Client: The target is the toxin HicA from the Parcubacteria group, possibly just one domain of it: MPKKLSNWVFRDVVGFLKAHGFGLHRVRGSEHFYKGVYGGEQRLVSVPFHGSKPIKPGTIKSIIVQSGIPETEWRADK

The starting binder is an antibody Fv: VH: QITLKESGPTLVKPTQTLTLTCTFSGFSLSTINMSVSWIRQPPGKALEWLASIYSDDEKDYNPSLKSRLTVTKDTSKNQVVLTMTNMDPVDTATYYCARSYVGIIDYWGQGTLVTVSS VL: DIQMTQSPSSLSTSVGDRVTITCRASQDISFFLAWYQQKPGKAPKLLIYDADKLQSGVASRFSGSGSGTDFTFTISSLQPEDVATYFCQQSSGSSPTFGQGTKLEIK

Predicted complex (target, then binder):
Amino acid sequence: MPKKLSNWVFRDVVGFLKAHGFGLHRVRGSEHFYKGVYGGEQRLVSVPFHGSKPIKPGTIKSIIVQSGIPETEWRADK
Amino acid sequence: QITLKESGPTLVKPTQTLTLTCTFSGFSLSTINMSVSWIRQPPGKALEWLASIYSDDEKDYNPSLKSRLTVTKDTSKNQVVLTMTNMDPVDTATYYCARSYVGIIDYWGQGTLVTVSS
Amino acid sequence: DIQMTQSPSSLSTSVGDRVTITCRASQDISFFLAWYQQKPGKAPKLLIYDADKLQSGVASRFSGSGSGTDFTFTISSLQPEDVATYFCQQSSGSSPTFGQGTKLEIK
């Protein structure tokens, strides 16, 4: 079964971003900044790293918004 | 082919300011998610990160050395410059510049030994 | 700062032997670990990135494993040209830090 977004850990989020052409740009404290182009626009996505536990739902929502990638694509990920 | 080369003085007196230039080819600092870092290695000791400068001109410095360090770039010349003030004999080390792409340090210069001595 | 503790600090073994070097991080760094080879008078060369991924052009006898805090670097069959010092490096935080290195020699 595909992993539900509520159970995604840091590695899952990063894997999705990389699959959509984003790459690690910079790290500040616990924030890992991924940069890429989606829909003709440069996007900067802040992904907090707090070890291997699942990322909180509110943070997942923020990541989705920052990426510009529709939530339906995130939820359809294999 | 990707290359980086450090240049600058090899002997510096205590209290002087060190200026090193990294000249690179085979990549551009205007490329998304590209950065260049300065890293030093005192004789017989571990590598120590000093500073990084990113394609968007953001800069990060080793907190223990931040007051002494400045890093700048000239993207059109493929150069990055490190300035380190108030040199001391404990700063004697081989200084490297290195490229990072997508957060991975993958290419290093040959290094330049800087000796700090009266 | 995240401290990286390598062991052993030096190792002497024979051509053809399996070599194992470990690196422990002072906190969870997930997969943000790289391994470098450094020969005397030369710059470090990247061998392994993201804990277990082999860099392009690097011989397949080199491998890495681990996640979290405990990481292992392996040479499956030591060759004469592998005499070098090996370092781990973490990149999970804003300040990259390096292990103190493991000097590898041939008996």

What is the site like?

Consultant: It spans strands, a helix and a loop, mixing basic side chains with aromatic ones. Every structure and outcome here is a computed prediction, not a measurement. Binder residues carry H: or L: for the heavy or light chain, and target residues have no prefix. Numbering is sequential along each chain. Each variant is compared with the parent, the best design so far.

Client: Would H:D60->L with L:S94->N be a stronger or a weaker candidate?

Consultant: Weaker, the prediction suggests. H:D60 forms salt bridges with R26 and R28, whereas leucine finds no steady partner. L:S94 rests against R28, but asparagine only grazes R26 and V27, and the pose shifts. Lost charge pairing is a plausible cause, though neither change is isolated.

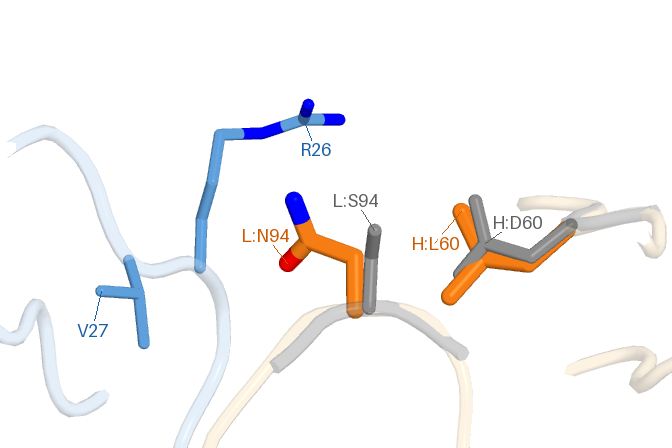
H:D60->L and L:S94->N near R26 and V27, with the old binder overlaid on the new pose, old side chains gray, new ones orange and target residues blue. The close-ups each come from a single predicted structure, whose polar contacts are dashed; the discussion ignores those that don't recur across predictions.

Client: Say whether L:F31->Q raises predicted binding.

Consultant: It doesn't; it lowers it sharply. The ring lies against R11, and with glutamine no reliable pose emerges. Arginine may favor a flat aromatic neighbor.

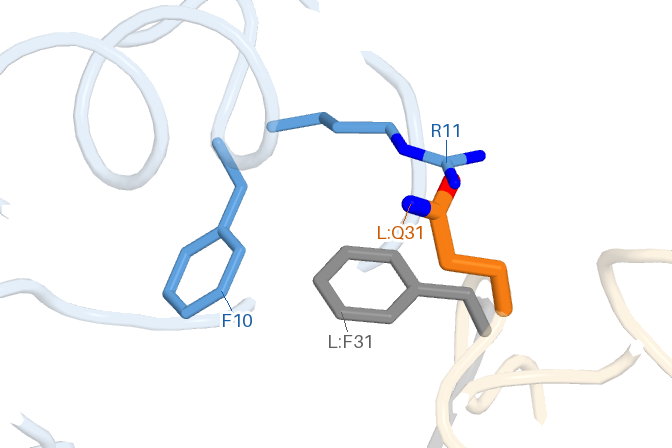
L:F31->Q beside F10 and R11, overlaid on the parent's pose.

Client: What's the effect of H:D60->Y with H:V102->W?

Consultant: Negative, and strongly so in the prediction. The salt bridges to R26 and R28 lose their acid, and a bulky ring replaces the valine against G23. The complex becomes uncertain, and either change could be responsible.

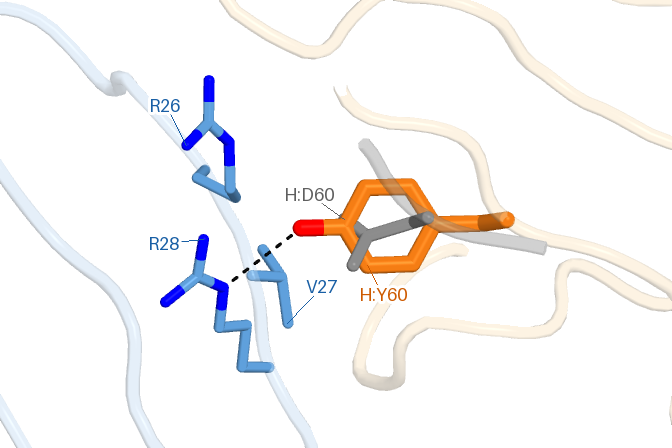
H:D60->Y near R26, V27 and R28.

Client: Is H:E58->R with L:D50->N a stronger or a weaker candidate?

Consultant: Much weaker, as modelled, with no dependable pose. In the parent, H:E58 pairs with R26 and L:D50 with K18. Reversing one charge and removing the other probably suits this basic surface poorly.

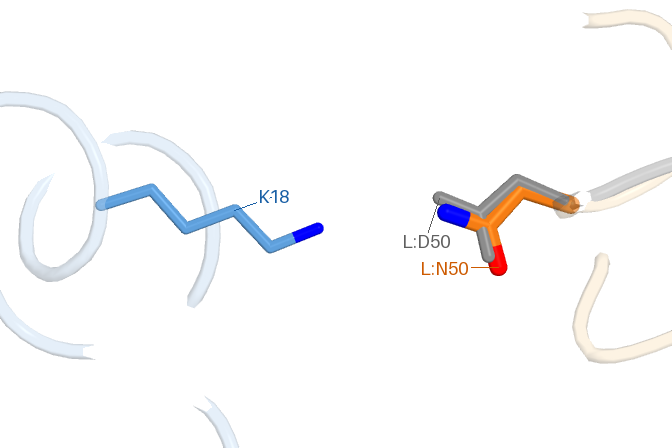
L:D50->N beside K18, overlaid on the parent's pose.

Client: Does H:D56->S with H:G103->H raise binding?

Consultant: It doesn't; predicted binding drops steeply, and the placement is unclear. H:D56 hydrogen-bonds to H25 and pairs with K35, while H:G103 brushes L24. Serine gives up the charge and histidine may crowd the strand, but their effects can't be separated.

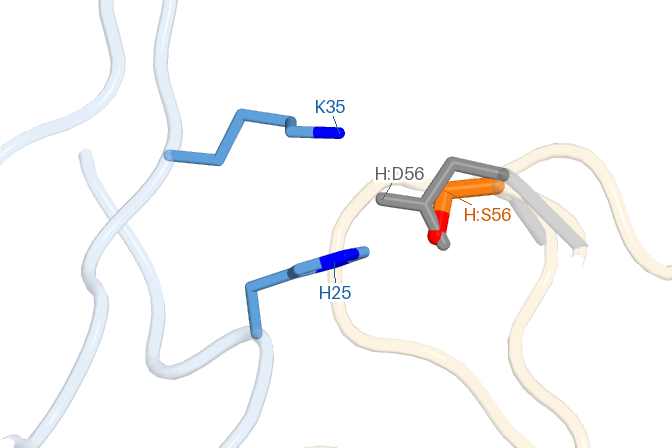
H:D56->S beside H25 and K35, overlaid on the parent's pose.

Client: What does L:S30->L do to predicted binding?

Consultant: Negative, by a wide margin. Serine sits against F49, and leucine leaves no trustworthy pose. A hydrophobic group sounds suitable beside a ring, but there may be too little room.

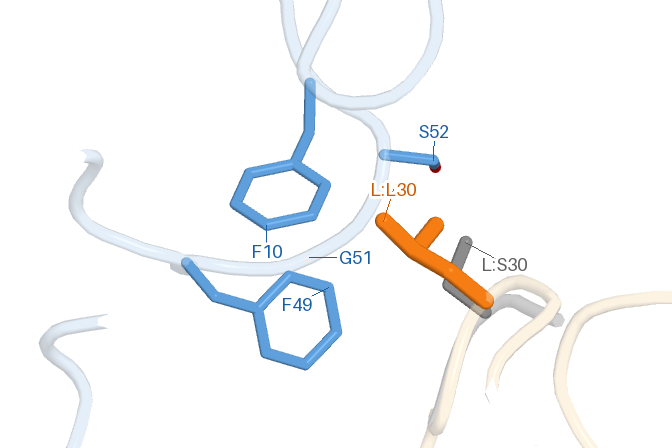
L:S30->L among F10, F49, G51 and S52.

Client: Would H:Y54->E with L:K53->D be stronger or weaker?

Consultant: Far weaker is the prediction, with the pose unresolved. H:Y54 lies against H25 and R26, and L:K53 sits near the like-charged R11. Acids look complementary at both places, so perhaps losing the ring outweighs any electrostatic gain.

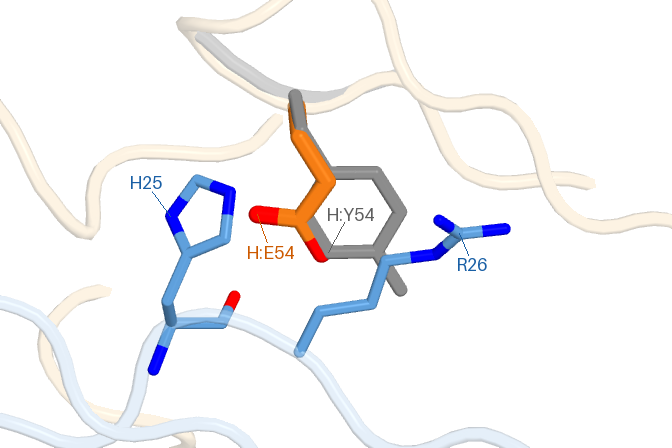
H:Y54->E beside H25 and R26, overlaid on the parent's pose.

Client: Say whether L:F32->W with L:S94->L raises binding.

Consultant: It doesn't; computed binding falls greatly, and no clear arrangement remains. L:F32 nestles among F10, H32 and F49, and L:S94 touches R28. Both replacements are larger, and either might overfill its space.

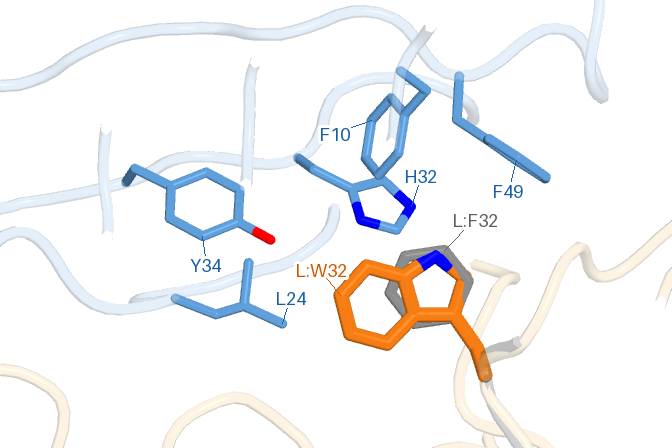
L:F32->W among F10, L24, H32, Y34 and F49, overlaid on the parent's pose.

Client: What's the effect of H:G103->W alone?

Consultant: Strongly negative for predicted binding. Glycine just reaches L24, and with tryptophan the binder can't be placed reliably. The loop may need glycine's small size or backbone freedom, which also fits the histidine variant.

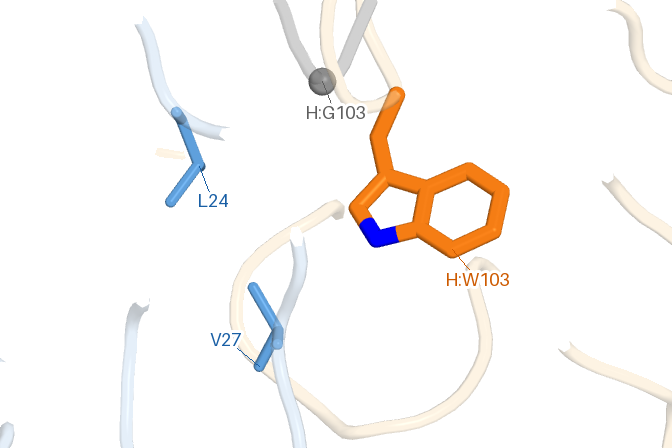
H:G103->W near L24 and V27.

Client: Would L:I29->M be stronger or weaker?

Consultant: Neither; it is predicted to be about equivalent. Both side chains only skim F49, so little seems at stake. The starting design remains the parent.

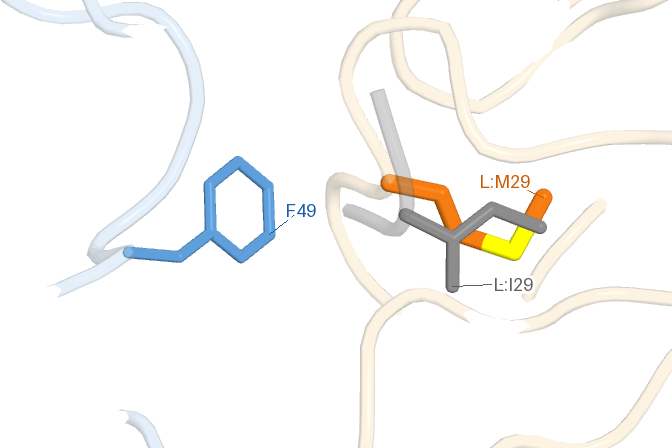
L:I29->M beside F49.

Client: Say whether H:V102->D raises predicted binding.

Consultant: It does, and this becomes the parent. Aspartate keeps valine's contact with G23, adding a salt bridge to K18 and a hydrogen bond to the L24 backbone. These apparently outweigh a lost hydrogen bond between H:N33 and H25.

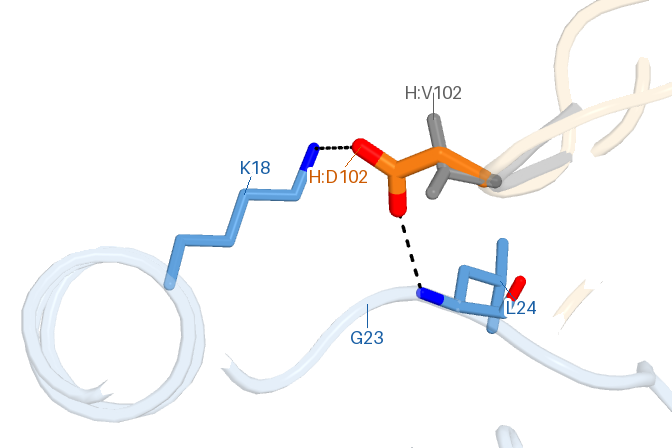
H:V102->D beside K18, G23 and L24.

Client: And the effect of L:S92->E?

Consultant: Negative, with a large predicted loss. The contacts don't explain it: glutamate keeps the backbone hydrogen bond to H32 and the packing against F49, even adding another bond to H32. Placing a charge among these rings might be costly.

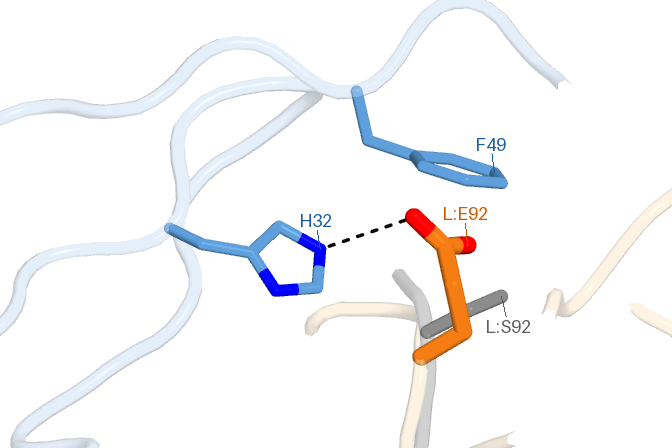
L:S92->E beside H32 and F49.

Client: Is H:Y54->F a stronger or a weaker candidate?

Consultant: Neither; modelled binding is about level, so the parent stays. Both rings contact H25 and R26, suggesting that the hydroxyl is dispensable.

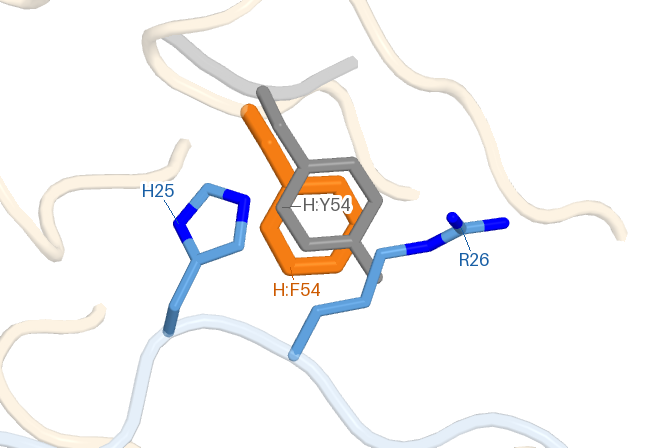
H:Y54->F beside H25 and R26.

Client: Does H:I32->S with H:D102->E raise binding?

Consultant: It doesn't; it is predicted to lower it. Serine trades isoleucine's packing against K35, G36 and Q42 for a backbone hydrogen bond to H25. Glutamate still bonds to the L24 backbone but loses the K18 salt bridge, and H:G103 loses its backbone bond to L24. Reduced packing or the longer acid could be responsible.

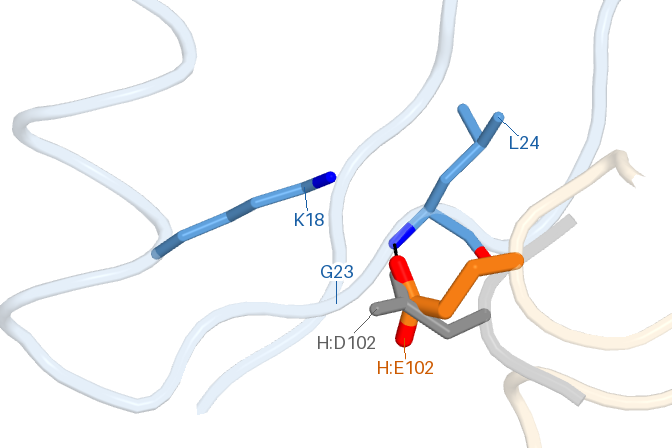
H:D102->E beside K18, G23 and L24.

Client: What's the predicted effect of H:I32->F?

Consultant: Neutral, so the parent is unchanged. Phenylalanine keeps K35, exchanges G36 and Q42 for G23, and bonds to H25 through its backbone. Neighboring H:N33 loses contacts with G23 and L24, perhaps cancelling the gains.

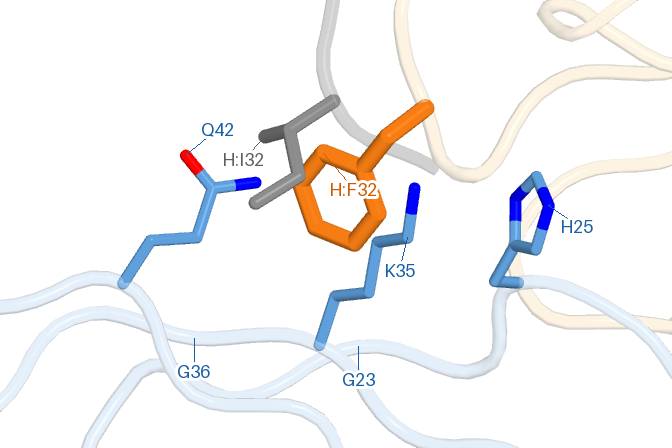
H:I32->F among G23, H25, K35, G36 and Q42.

Client: Would H:I32->F and H:Y54->F together be stronger or weaker?

Consultant: Stronger, the prediction suggests, and both are carried forward. H:F32 makes the same contacts as it does alone, while H:F54 keeps R26 and leaves H25. Elsewhere, L:D28 gains packing with S52, L:F31 reaches V14, and the L:D50 backbone bonds to R11. Each change is neutral alone, so the pair may help by subtly reseating the binder.

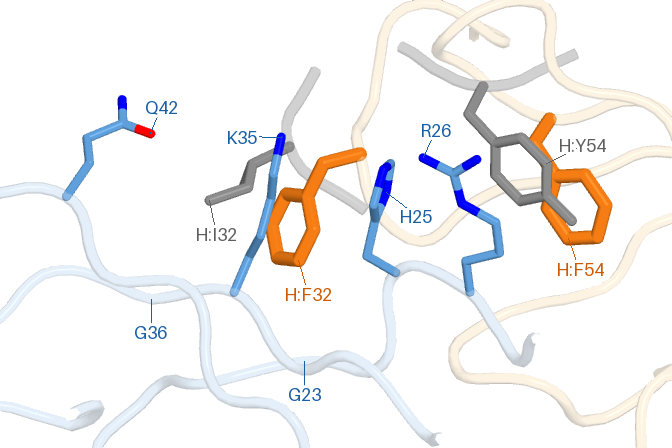
H:I32->F and H:Y54->F among G23, H25, R26, K35, G36 and Q42.

Client: Say whether H:D102->Y raises binding.

Consultant: It doesn't; expected binding is far lower, with no settled pose. In this parent, aspartate's remaining contact is its hydrogen bond to the L24 backbone. Tyrosine is probably too bulky to take its place.

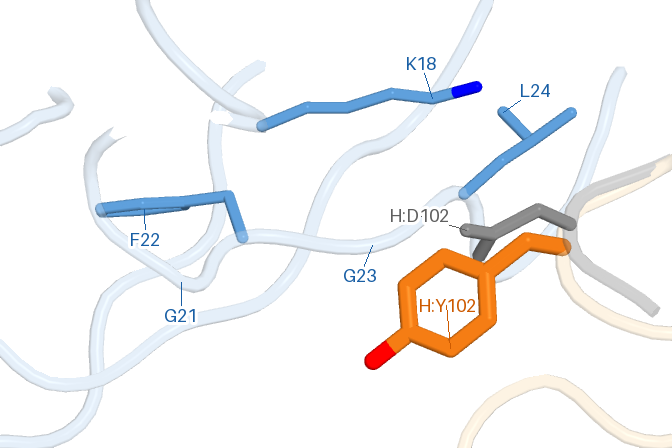
H:D102->Y near K18, G23 and L24, overlaid on the parent's pose.

Client: What's the predicted effect of H:E58->D with L:S92->V?

Consultant: Positive, and both are kept. Aspartate retains salt bridges to R26 and R28 without glutamate's packing against R26. Valine preserves serine's backbone bond to H32 and its contact with F49, while H:D56 lets go of H25. A nonpolar group may suit F49 better, but the contacts show no obvious gain, and neither change can be credited alone.

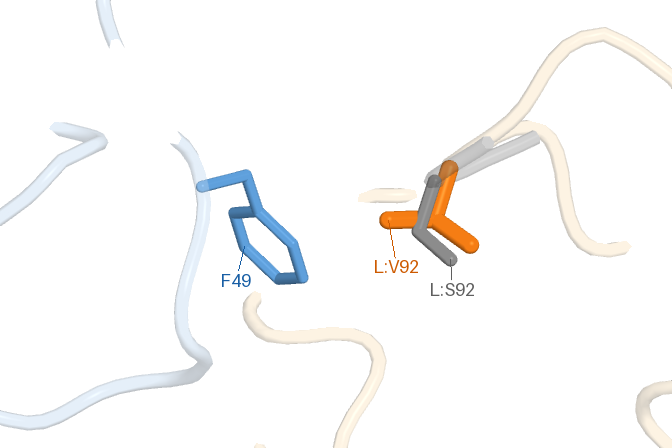
L:S92->V beside F49.

Client: Which design is best overall?

Consultant: The one carrying H:I32->F, H:Y54->F, H:E58->D, H:V102->D and L:S92->V. It is predicted to bind far better than the start, with a confidently modelled interface.

Its sequence is: VH: QITLKESGPTLVKPTQTLTLTCTFSGFSLSTFNMSVSWIRQPPGKALEWLASIFSDDDKDYNPSLKSRLTVTKDTSKNQVVLTMTNMDPVDTATYYCARSYDGIIDYWGQGTLVTVSS VL: DIQMTQSPSSLSTSVGDRVTITCRASQDISFFLAWYQQKPGKAPKLLIYDADKLQSGVASRFSGSGSGTDFTFTISSLQPEDVATYFCQQSVGSSPTFGQGTKLEIK

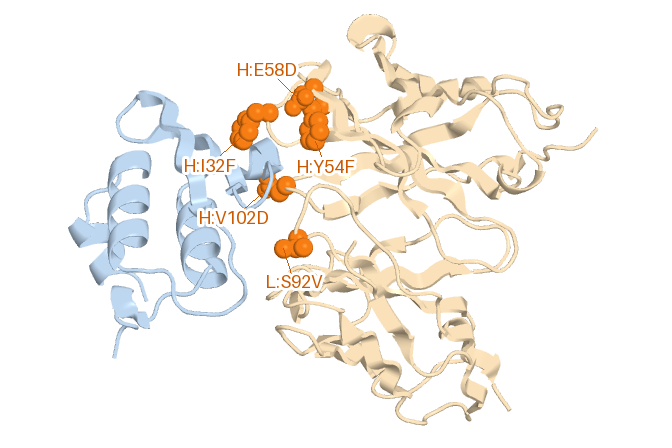
The whole final complex, with the target pale blue, the binder pale orange and side chains that differ from the start as orange spheres.

Client: So what does this target want from a binder?

Consultant: The predictions favor acids facing its arginines: H:D56, H:D58 and H:D60 around R26 and R28, and L:D52 at R11. They also favor a short acid, H:D102, at the L24 backbone.

Phenylalanines supply much of the packing, with H:F32 against G23, H25 and K35, H:F54 against R26, L:F31 against R11 and V14, and L:F32 among F10, H32 and F49. Small uncharged residues, L:S30 and L:V92, suit the space beside F49, while L:D28 hydrogen-bonds to S52.

The predictions disfavor bulk at H:102, H:103 and L:30, glutamate at L:92, and losing the ring at L:31. Removing acids from the basic patch also looks harmful, though that evidence comes only from paired changes.